The starting design was a nanobody set against a largely helical patch of DEQ85_05000, a UPF0237 protein from Bacillota.

Target: MKAIVTIVGKDQVGIIANVCSQLAACNINILEISQKIMDGFFTMMLVTDLSGCKQPLDEVSELLKTCAEGKTLSIRIQREDMFDAMYKL

Starting nanobody: QVQLQESGGGLVQAGGSLRLSCAASGISISRYILAWYRQTPGKQRERIAIILRSGFAIYVDSVKGRFTISRDDAKNTMYLQMNSLIPEDTAVYYCNLISYSDDYYEKFWGRGTQVTVSS

Here is the predicted structure of the unmutated complex.
Amino acid sequence: MKAIVTIVGKDQVGIIANVCSQLAACNINILEISQKIMDGFFTMMLVTDLSGCKQPLDEVSELLKTCAEGKTLSIRIQREDMFDAMYKL
Amino acid sequence: QVQLQESGGGLVQAGGSLRLSCAASGISISRYILAWYRQTPGKQRERIAIILRSGFAIYVDSVKGRFTISRDDAKNTMYLQMNSLIPEDTAVYYCNLISYSDDYYEKFWGRGTQVTVSS
Repeated sequence: MKAIVTIVGKDQVGIIANVCSQLAACNINILEISQKIMDGFFTMMLVTDLSGCKQPLDEVSELLKTCAEGKTLSIRIQREDMFDAMYKL
Repeated sequence: QVQLQESGGGLVQAGGSLRLSCAASGISISRYILAWYRQTPGKQRERIAIILRSGFAIYVDSVKGRFTISRDDAKNTMYLQMNSLIPEDTAVYYCNLISYSDDYYEKFWGRGTQVTVSS
């Protein structure tokens, strides 16, 4: 199972390292990284593999949000299961 | 009224152990992620351990293997077992309750308890 971690905001220093450390602590592998910067805003997307993760996704979501505390950042994690709805054959 | 009260701090010699407790009243800890922070004079408060509702715990490198965070939701209390203490562990220790959701964030802090490790 894959999930997409999306980070949007202005505070870049240290946030990537912190998020990656929390994902690693939950045994979540990072498969792909995409980042764009526009007018000082950055957007980062991490494609992740949840197959080794034993924690519920809602707990992982809350843990990742602790990385954004006190910063101009939004962090979300969403499952990438959309092809099941499109490709049920 | 929500109150968090730390206890178990004090003076201890290097190599010793302490167990900190954080008792909650006016709120159930079962709905929260729980954390311990510490602060030395002149520095910002730093998170050293966090425990999820499932009981999964994460530590910073400086305390990993020496400290253990735990929760007892039935007693509405969280703990920090501190072993192999060193003078660098001297700080005020704070317990913290955290909930993040799509629409709101909640945080509650304890008053802090002093831990002093002498050589």

Residues are numbered sequentially along each chain, without an antibody numbering scheme. All structures and binding effects were computed from modelled interfaces, and none was measured.

In CDR2, binder I50, L52, F56 and I58 covered a patch that included target A25, C26 and L63, while R53 and S54 engaged the acidic D58, E59 and E62. I33 in CDR1 lay against target E62, and framework R47 hydrogen-bonded to T66. In CDR3, Y100, D102 and K107 met the target between E62 and E69. Each mutant was built on and compared with the reference, the best design up to that point, initially this one.

## Mutant 1: S54->H, I98->A and S99->P

Predicted affinity after S54->H, I98->A and S99->P was greatly reduced, and the reference was kept. Binder S54 had hydrogen-bonded to target E59, partly through backbone, whereas I98 and S99 had only grazed T66 and E62. The mutant could not be placed reliably. Histidine may have crowded E59, or proline distorted CDR3, but the effects could not be separated.

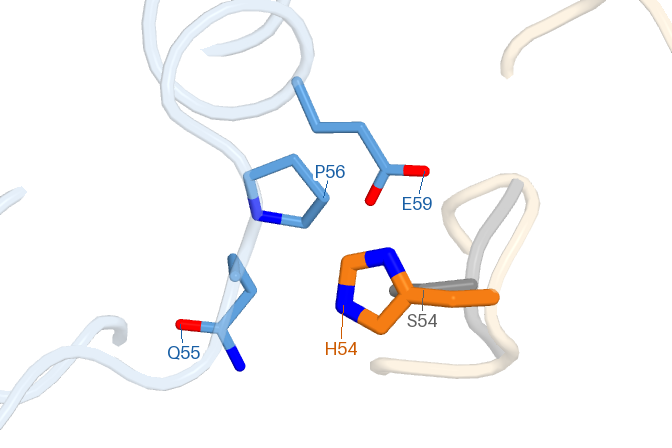
S54->H laid onto the earlier pose near target Q55, P56 and E59, with the old side chain gray, the new one orange and target residues blue. The close-ups each come from a single predicted structure, whose polar contacts are dashed; a bond that most other predictions lack is treated as absent in the text.

## Mutant 2: R53->M

With the reference as the baseline, R53->M lowered predicted affinity and was dropped. Methionine still packed against target E59 but, lacking a charge, could not replace the arginine's salt bridges to D58 and E62. Their loss was the likely cost in this background.

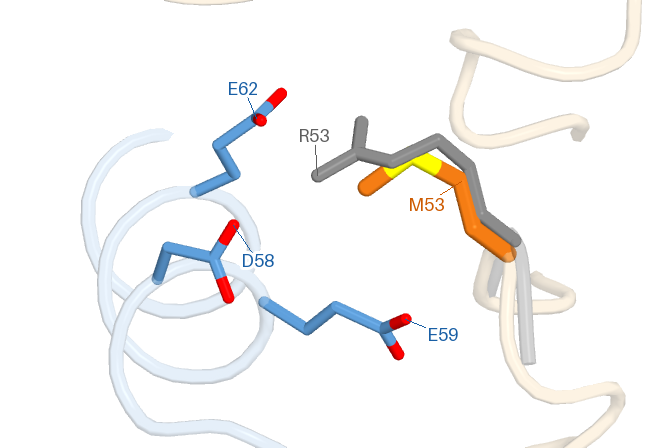
R53->M beside target D58, E59 and E62.

## Mutant 3: K107->A

Introducing K107->A left predicted affinity about unchanged, so the reference stood. The lysine's packing and salt bridge with target E69 disappeared, as did binder R53's packing on E59. However, binder Y105 packed against and hydrogen-bonded to E69, and D102 paired with target R76, which may have compensated.

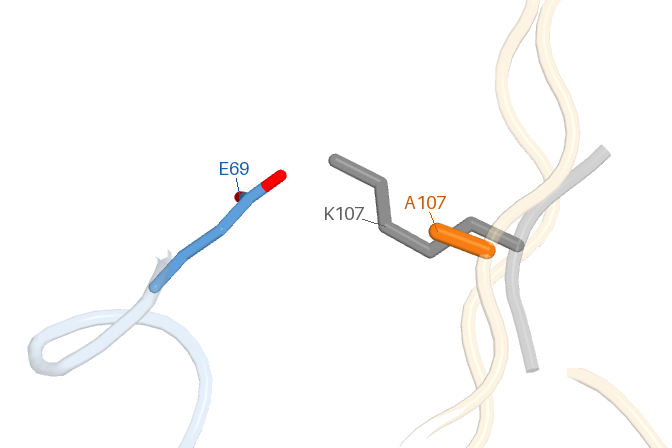
K107->A beside target E69.

## Mutant 4: Y105->N

For the Y105->N mutant, predicted affinity stayed level, and the substitution was not adopted. Neither side chain at this CDR3 position held a steady target contact, consistent with the small effect. Binder R53 lost its packing on target E59 without evident cost.

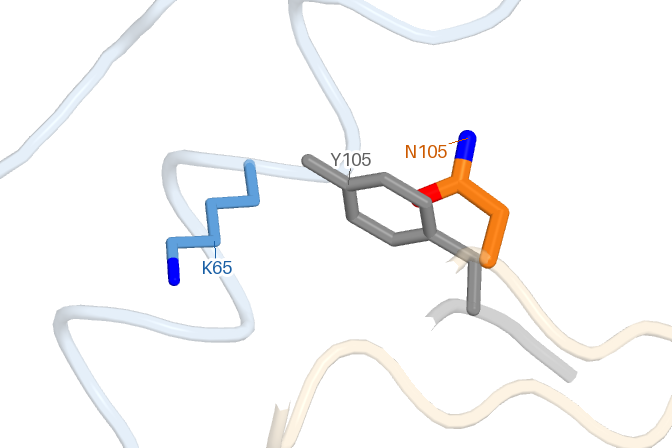
Y105->N near target K65.

## Mutant 5: F56->L

F56->L was expected to improve binding, and this mutant became the reference. Leucine kept the phenylalanine's packing on target C26 and Q55 but no longer reached A25. Nearby, binder R53 gained a backbone hydrogen bond and a salt bridge with target E59. The smaller hydrophobic side chain may have let CDR2 settle more favorably against the helix.

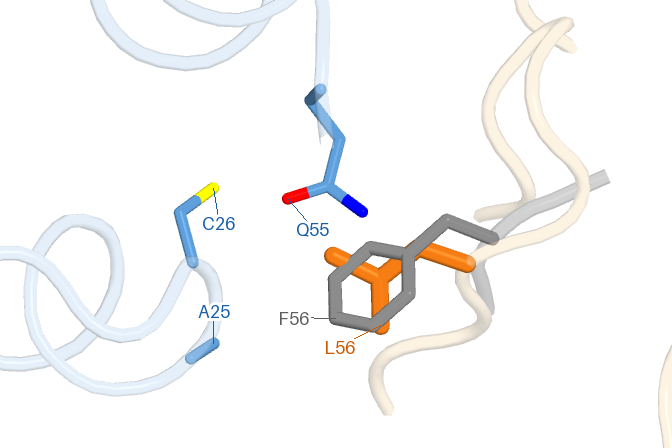
F56->L beside target A25, C26 and Q55.

## Mutant 6: I33->H

The model indicated that I33->H left interface strength about the same, and it was not retained. Histidine kept the packing on target E62, hydrogen-bonded to it and also reached E59. Meanwhile, binder R53 lost its new polar links to E59, and Y100 lost its packing on T66. The gains and losses apparently cancelled.

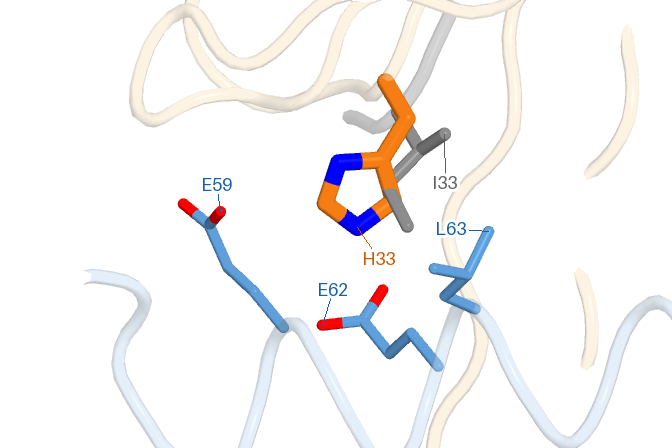
I33->H beside target E59, E62 and L63.

## Mutant 7: I50->E

Predicted affinity after I50->E was sharply reduced, leaving the reference in place. Binder I50 had packed against target L63, whereas glutamate only brushed L63 and Q22. The substitution probably both removed hydrophobic packing and put a poorly solvated negative charge against an already acidic target face.

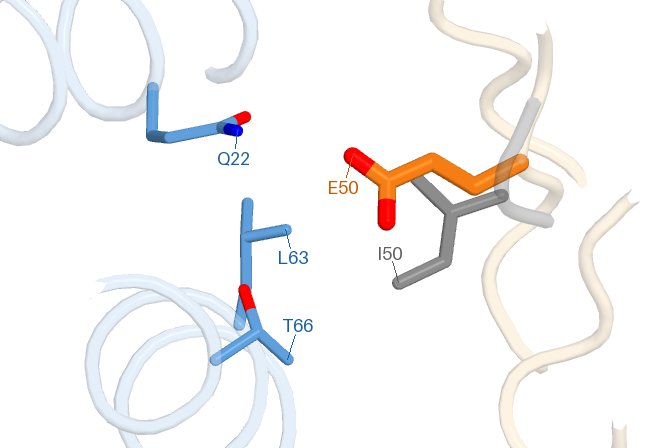
I50->E beside target Q22, L63 and T66.

## Mutant 8: L56->M and K107->R

Relative to the reference, L56->M with K107->R lowered predicted affinity, and neither was kept. Methionine added target A25 to the packing on C26 and Q55, and arginine packed on E69 while preserving the salt bridge. Binder R53, however, lost its salt bridge to E59. Broader contact thus brought no benefit, although the responsible substitution was not identified.

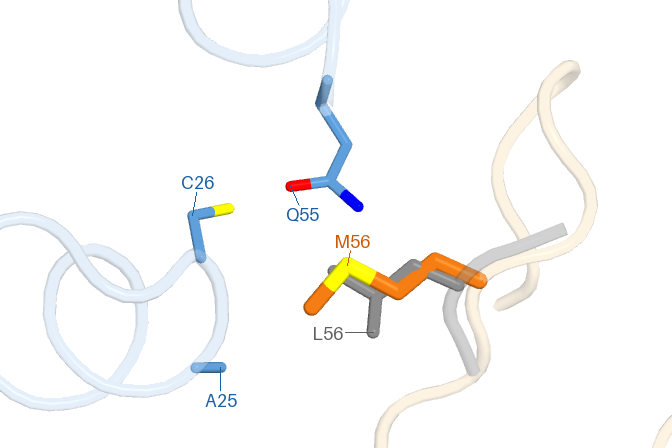
L56->M beside target A25, C26 and Q55.

## Mutant 9: D102->E and Y105->W

Introducing D102->E and Y105->W left predicted affinity essentially unchanged, and the reference remained. Glutamate did not maintain the aspartate's salt bridge to target K65. Tryptophan packed on K65, T66 and E69, where tyrosine had made no steady contact. Binder Y100 lost its packing on E62 and T66, and Y37 a hydrogen bond to E69, so the large ring seemed to trade one set of contacts for another.

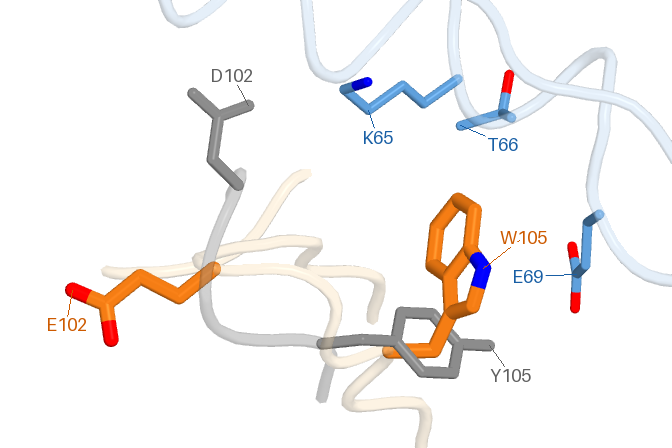
Y105->W and D102->E near target K65, T66 and E69.

## Mutant 10: Y100->H, S101->R and D102->G

For the mutant combining Y100->H, S101->R and D102->G, predicted affinity rose, and all three were carried forward. Histidine kept the packing on target E62 and K65, lost T66 and made a backbone hydrogen bond to E62. S101 had grazed K65 and D102 had formed a salt bridge with it, but neither replacement held a steady contact. A more positive CDR3 may have suited the acidic surface, though no single substitution could be credited.

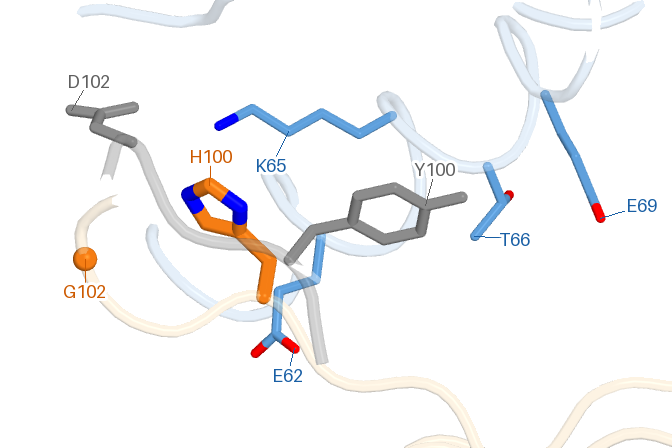
Y100->H and D102->G near target E62, K65, T66 and E69.

## Mutant 11: I33->M and I98->V

I33->M together with I98->V was expected to improve binding, and the pair entered the reference. The longer, flexible methionine kept target E62 and reached the hydrophobic L63. Valine gave up the isoleucine's packing on T66 and only grazed E69. Binder S99 gained a hydrogen bond to E62, while R53 lost its salt bridge to E59. Better coverage of L63 was a plausible contributor, but the substitutions were not tested apart.

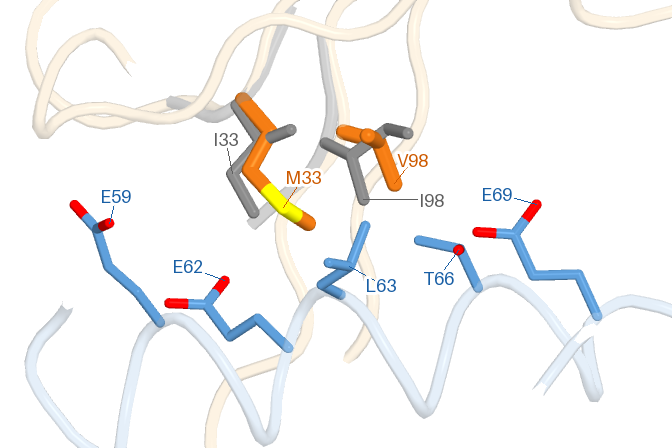
I33->M and I98->V near target E59, E62, L63, T66 and E69.

## Mutant 12: R53->M and G102->D

According to the model, R53->M with G102->D left the interface about as strong, and the reference was retained. Methionine kept only the packing on target E59, losing the backbone hydrogen bond and the salt bridges to D58 and E62. Binder L52 also lost E59. G102 had grazed target K65, and aspartate made no steady contact. Binder R101 gained a backbone hydrogen bond to E62 and D103 a salt bridge to K65, possibly offsetting the losses.

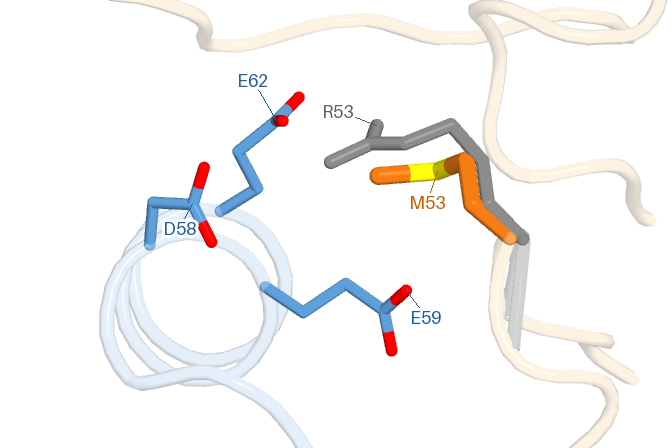
R53->M beside target D58, E59 and E62.

## Mutant 13: H100->Y, G102->S and Y104->D

Predicted affinity after H100->Y, G102->S and Y104->D was reduced, and the mutant was set aside. In the current reference, H100 spanned target E62, K65, T66 and E69, hydrogen-bonding to the last. Tyrosine preserved these contacts except at E69. Neither S102 nor D104 engaged the target steadily, and binder M33 lost L63 while Y105 lost E69. Both the weaker hold on E69 and the added negative charge could have contributed.

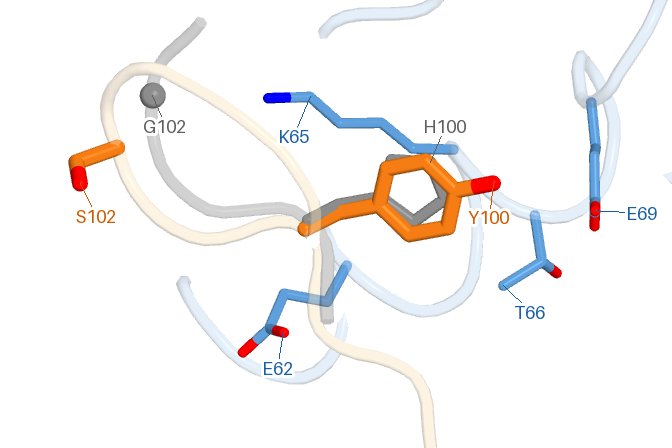
H100->Y and G102->S near target E62, K65, T66 and E69.

## Mutant 14: R53->M

Against the current reference, R53->M alone kept predicted affinity near baseline and was not adopted. Methionine again packed on target E59 but lost the backbone hydrogen bond and the salt bridges to D58 and E62, with no new contacts elsewhere. The contacts did not explain the contrast with mutant 2, although the intervening substitutions may have made the interface less dependent on this charge.

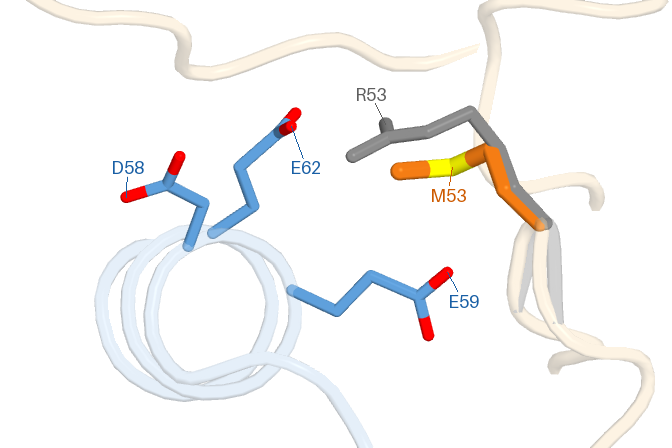
R53->M beside target D58, E59 and E62.

## Mutant 15: R53->K, G102->V and Y105->W

Introducing R53->K, G102->V and Y105->W decreased predicted affinity, so the reference held. Lysine kept only the salt bridge to target E62, and valine made no steady contact. Tryptophan extended the packing from E69 to K65 and T66, but binder H100 lost packing on E62 and T66, and M33 lost L63. As in mutant 9, the large ring may have competed with residue 100, although its effect was not isolated.

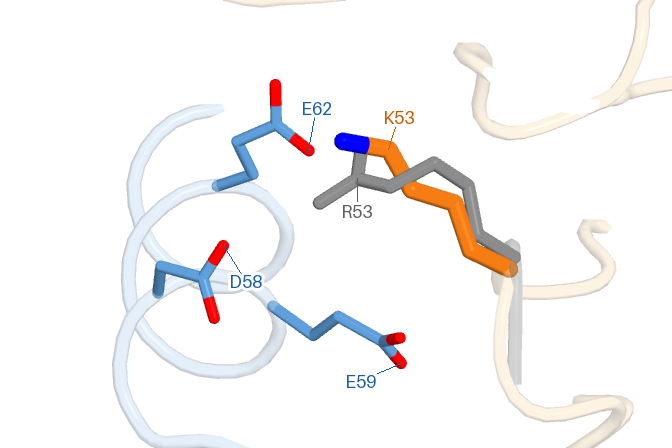
R53->K beside target D58, E59 and E62.

## Mutant 16: M33->I, S54->H and H100->E

For the mutant carrying M33->I, S54->H and H100->E, predicted affinity fell steeply, and none was retained. No dependable pose emerged. The original residues had engaged target E62 and L63, E59, and the stretch from E62 to E69, respectively. Glutamate at binder position 100 would probably be repelled by target E62 and E69. S54->H was also shared with mutant 1, the other design without a reliable pose, which cast suspicion on it without proving its role.

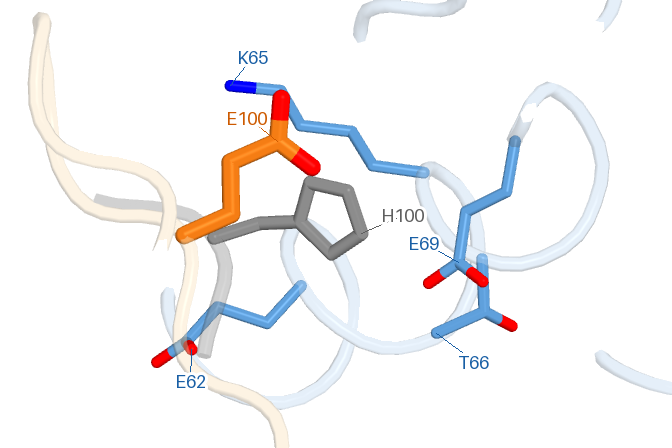
H100->E laid onto the earlier pose near target E62, K65, T66 and E69.

## Mutant 17: L56->I

L56->I was expected to weaken binding substantially and was discarded. Leucine had packed on target C26 and Q55, whereas isoleucine only brushed Q55 and L63, and the nanobody adopted a different pose. Isoleucine branches closer to the backbone than leucine, phenylalanine or methionine, so shape rather than hydrophobicity was the likely cause.

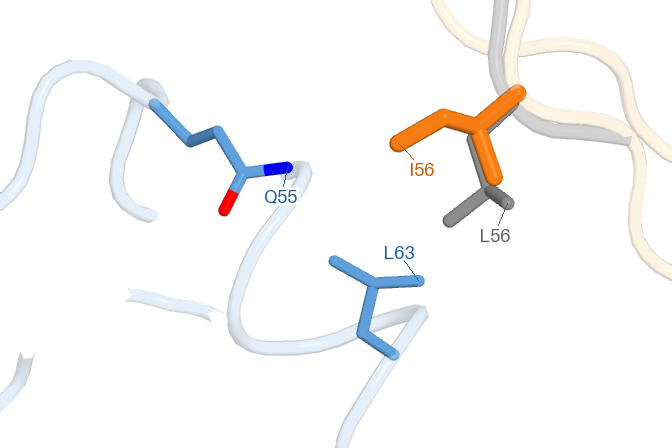
L56->I near target Q55 and L63, with the old binder laid onto the new pose.

## Mutant 18: M33->I and V98->T

The model indicated that M33->I with V98->T weakened the interface, and the reference was unchanged. Isoleucine kept target E62 but did not reach L63. Threonine grazed E62 and E69, and so remained as marginal as valine. Binder I50 also lost L63, and S99 its hydrogen bond to E62. This fitted a role for M33 in covering L63, though the polar threonine may have contributed.

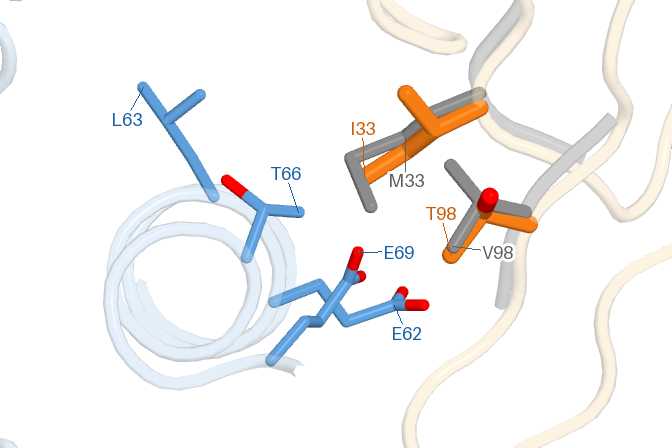
M33->I and V98->T near target E62, L63, T66 and E69.

## Mutant 19: I50->Y and S99->F

Predicted affinity after I50->Y and S99->F was greatly reduced, and neither was kept. Tyrosine still packed on target L63 and hydrogen-bonded to Q22, while phenylalanine lost the serine's hydrogen bond to E62. Binder M33 shifted from E62 to T66, L52 lost E59, and H100 lost its backbone hydrogen bond to E62, although R53 regained a salt bridge to E59. One or both aromatic rings probably crowded the center of the interface.

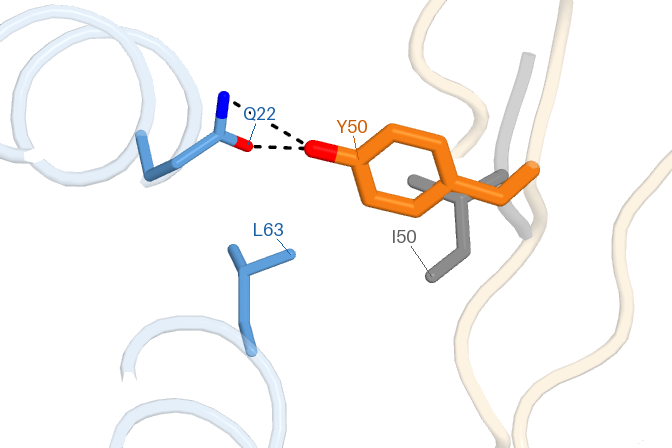
I50->Y beside target Q22 and L63.

## Final design and target preferences

The best design was mutant 11, carrying I33->M, F56->L, I98->V, Y100->H, S101->R and D102->G. Its interface was modelled with confidence, and its predicted binding was far better than that of the starting nanobody.

Final nanobody: QVQLQESGGGLVQAGGSLRLSCAASGISISRYMLAWYRQTPGKQRERIAIILRSGLAIYVDSVKGRFTISRDDAKNTMYLQMNSLIPEDTAVYYCNLVSHRGDYYEKFWGRGTQVTVSS

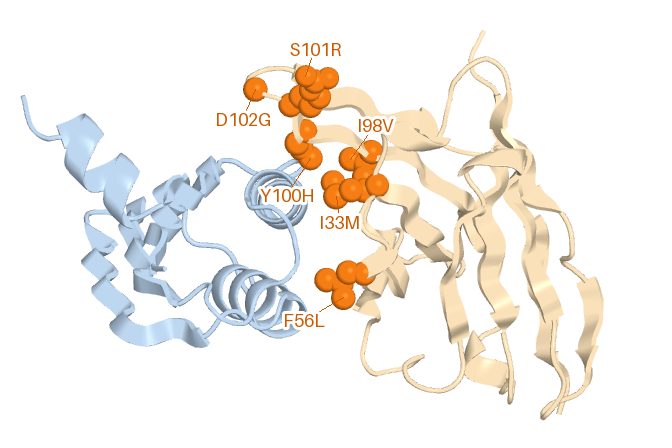
The final complex, with the target pale blue, the binder pale orange and side chains that differ from the start as orange spheres.

The predictions favored aliphatic side chains around target L63, supplied by binder M33, I50, L52 and I58, with leucine at position 56 against target C26 and Q55. Along the acidic helix, they favored small hydrogen-bonding residues at binder positions 54 and 99, facing E59 and E62, and histidine at position 100 reaching from E62 to E69. Several of these preferences rested on combined substitutions. Binder R47 bonded to target T66 but was never varied. The salt bridges of R53 mattered early and were later dispensable, while those of D102 and K107 appeared replaceable.

The predictions argued most directly against glutamate at binder position 50 and isoleucine at 56. Less certainly, they disfavored bulky rings at 50, 54 and 99, proline at 99, and a negative charge at 100.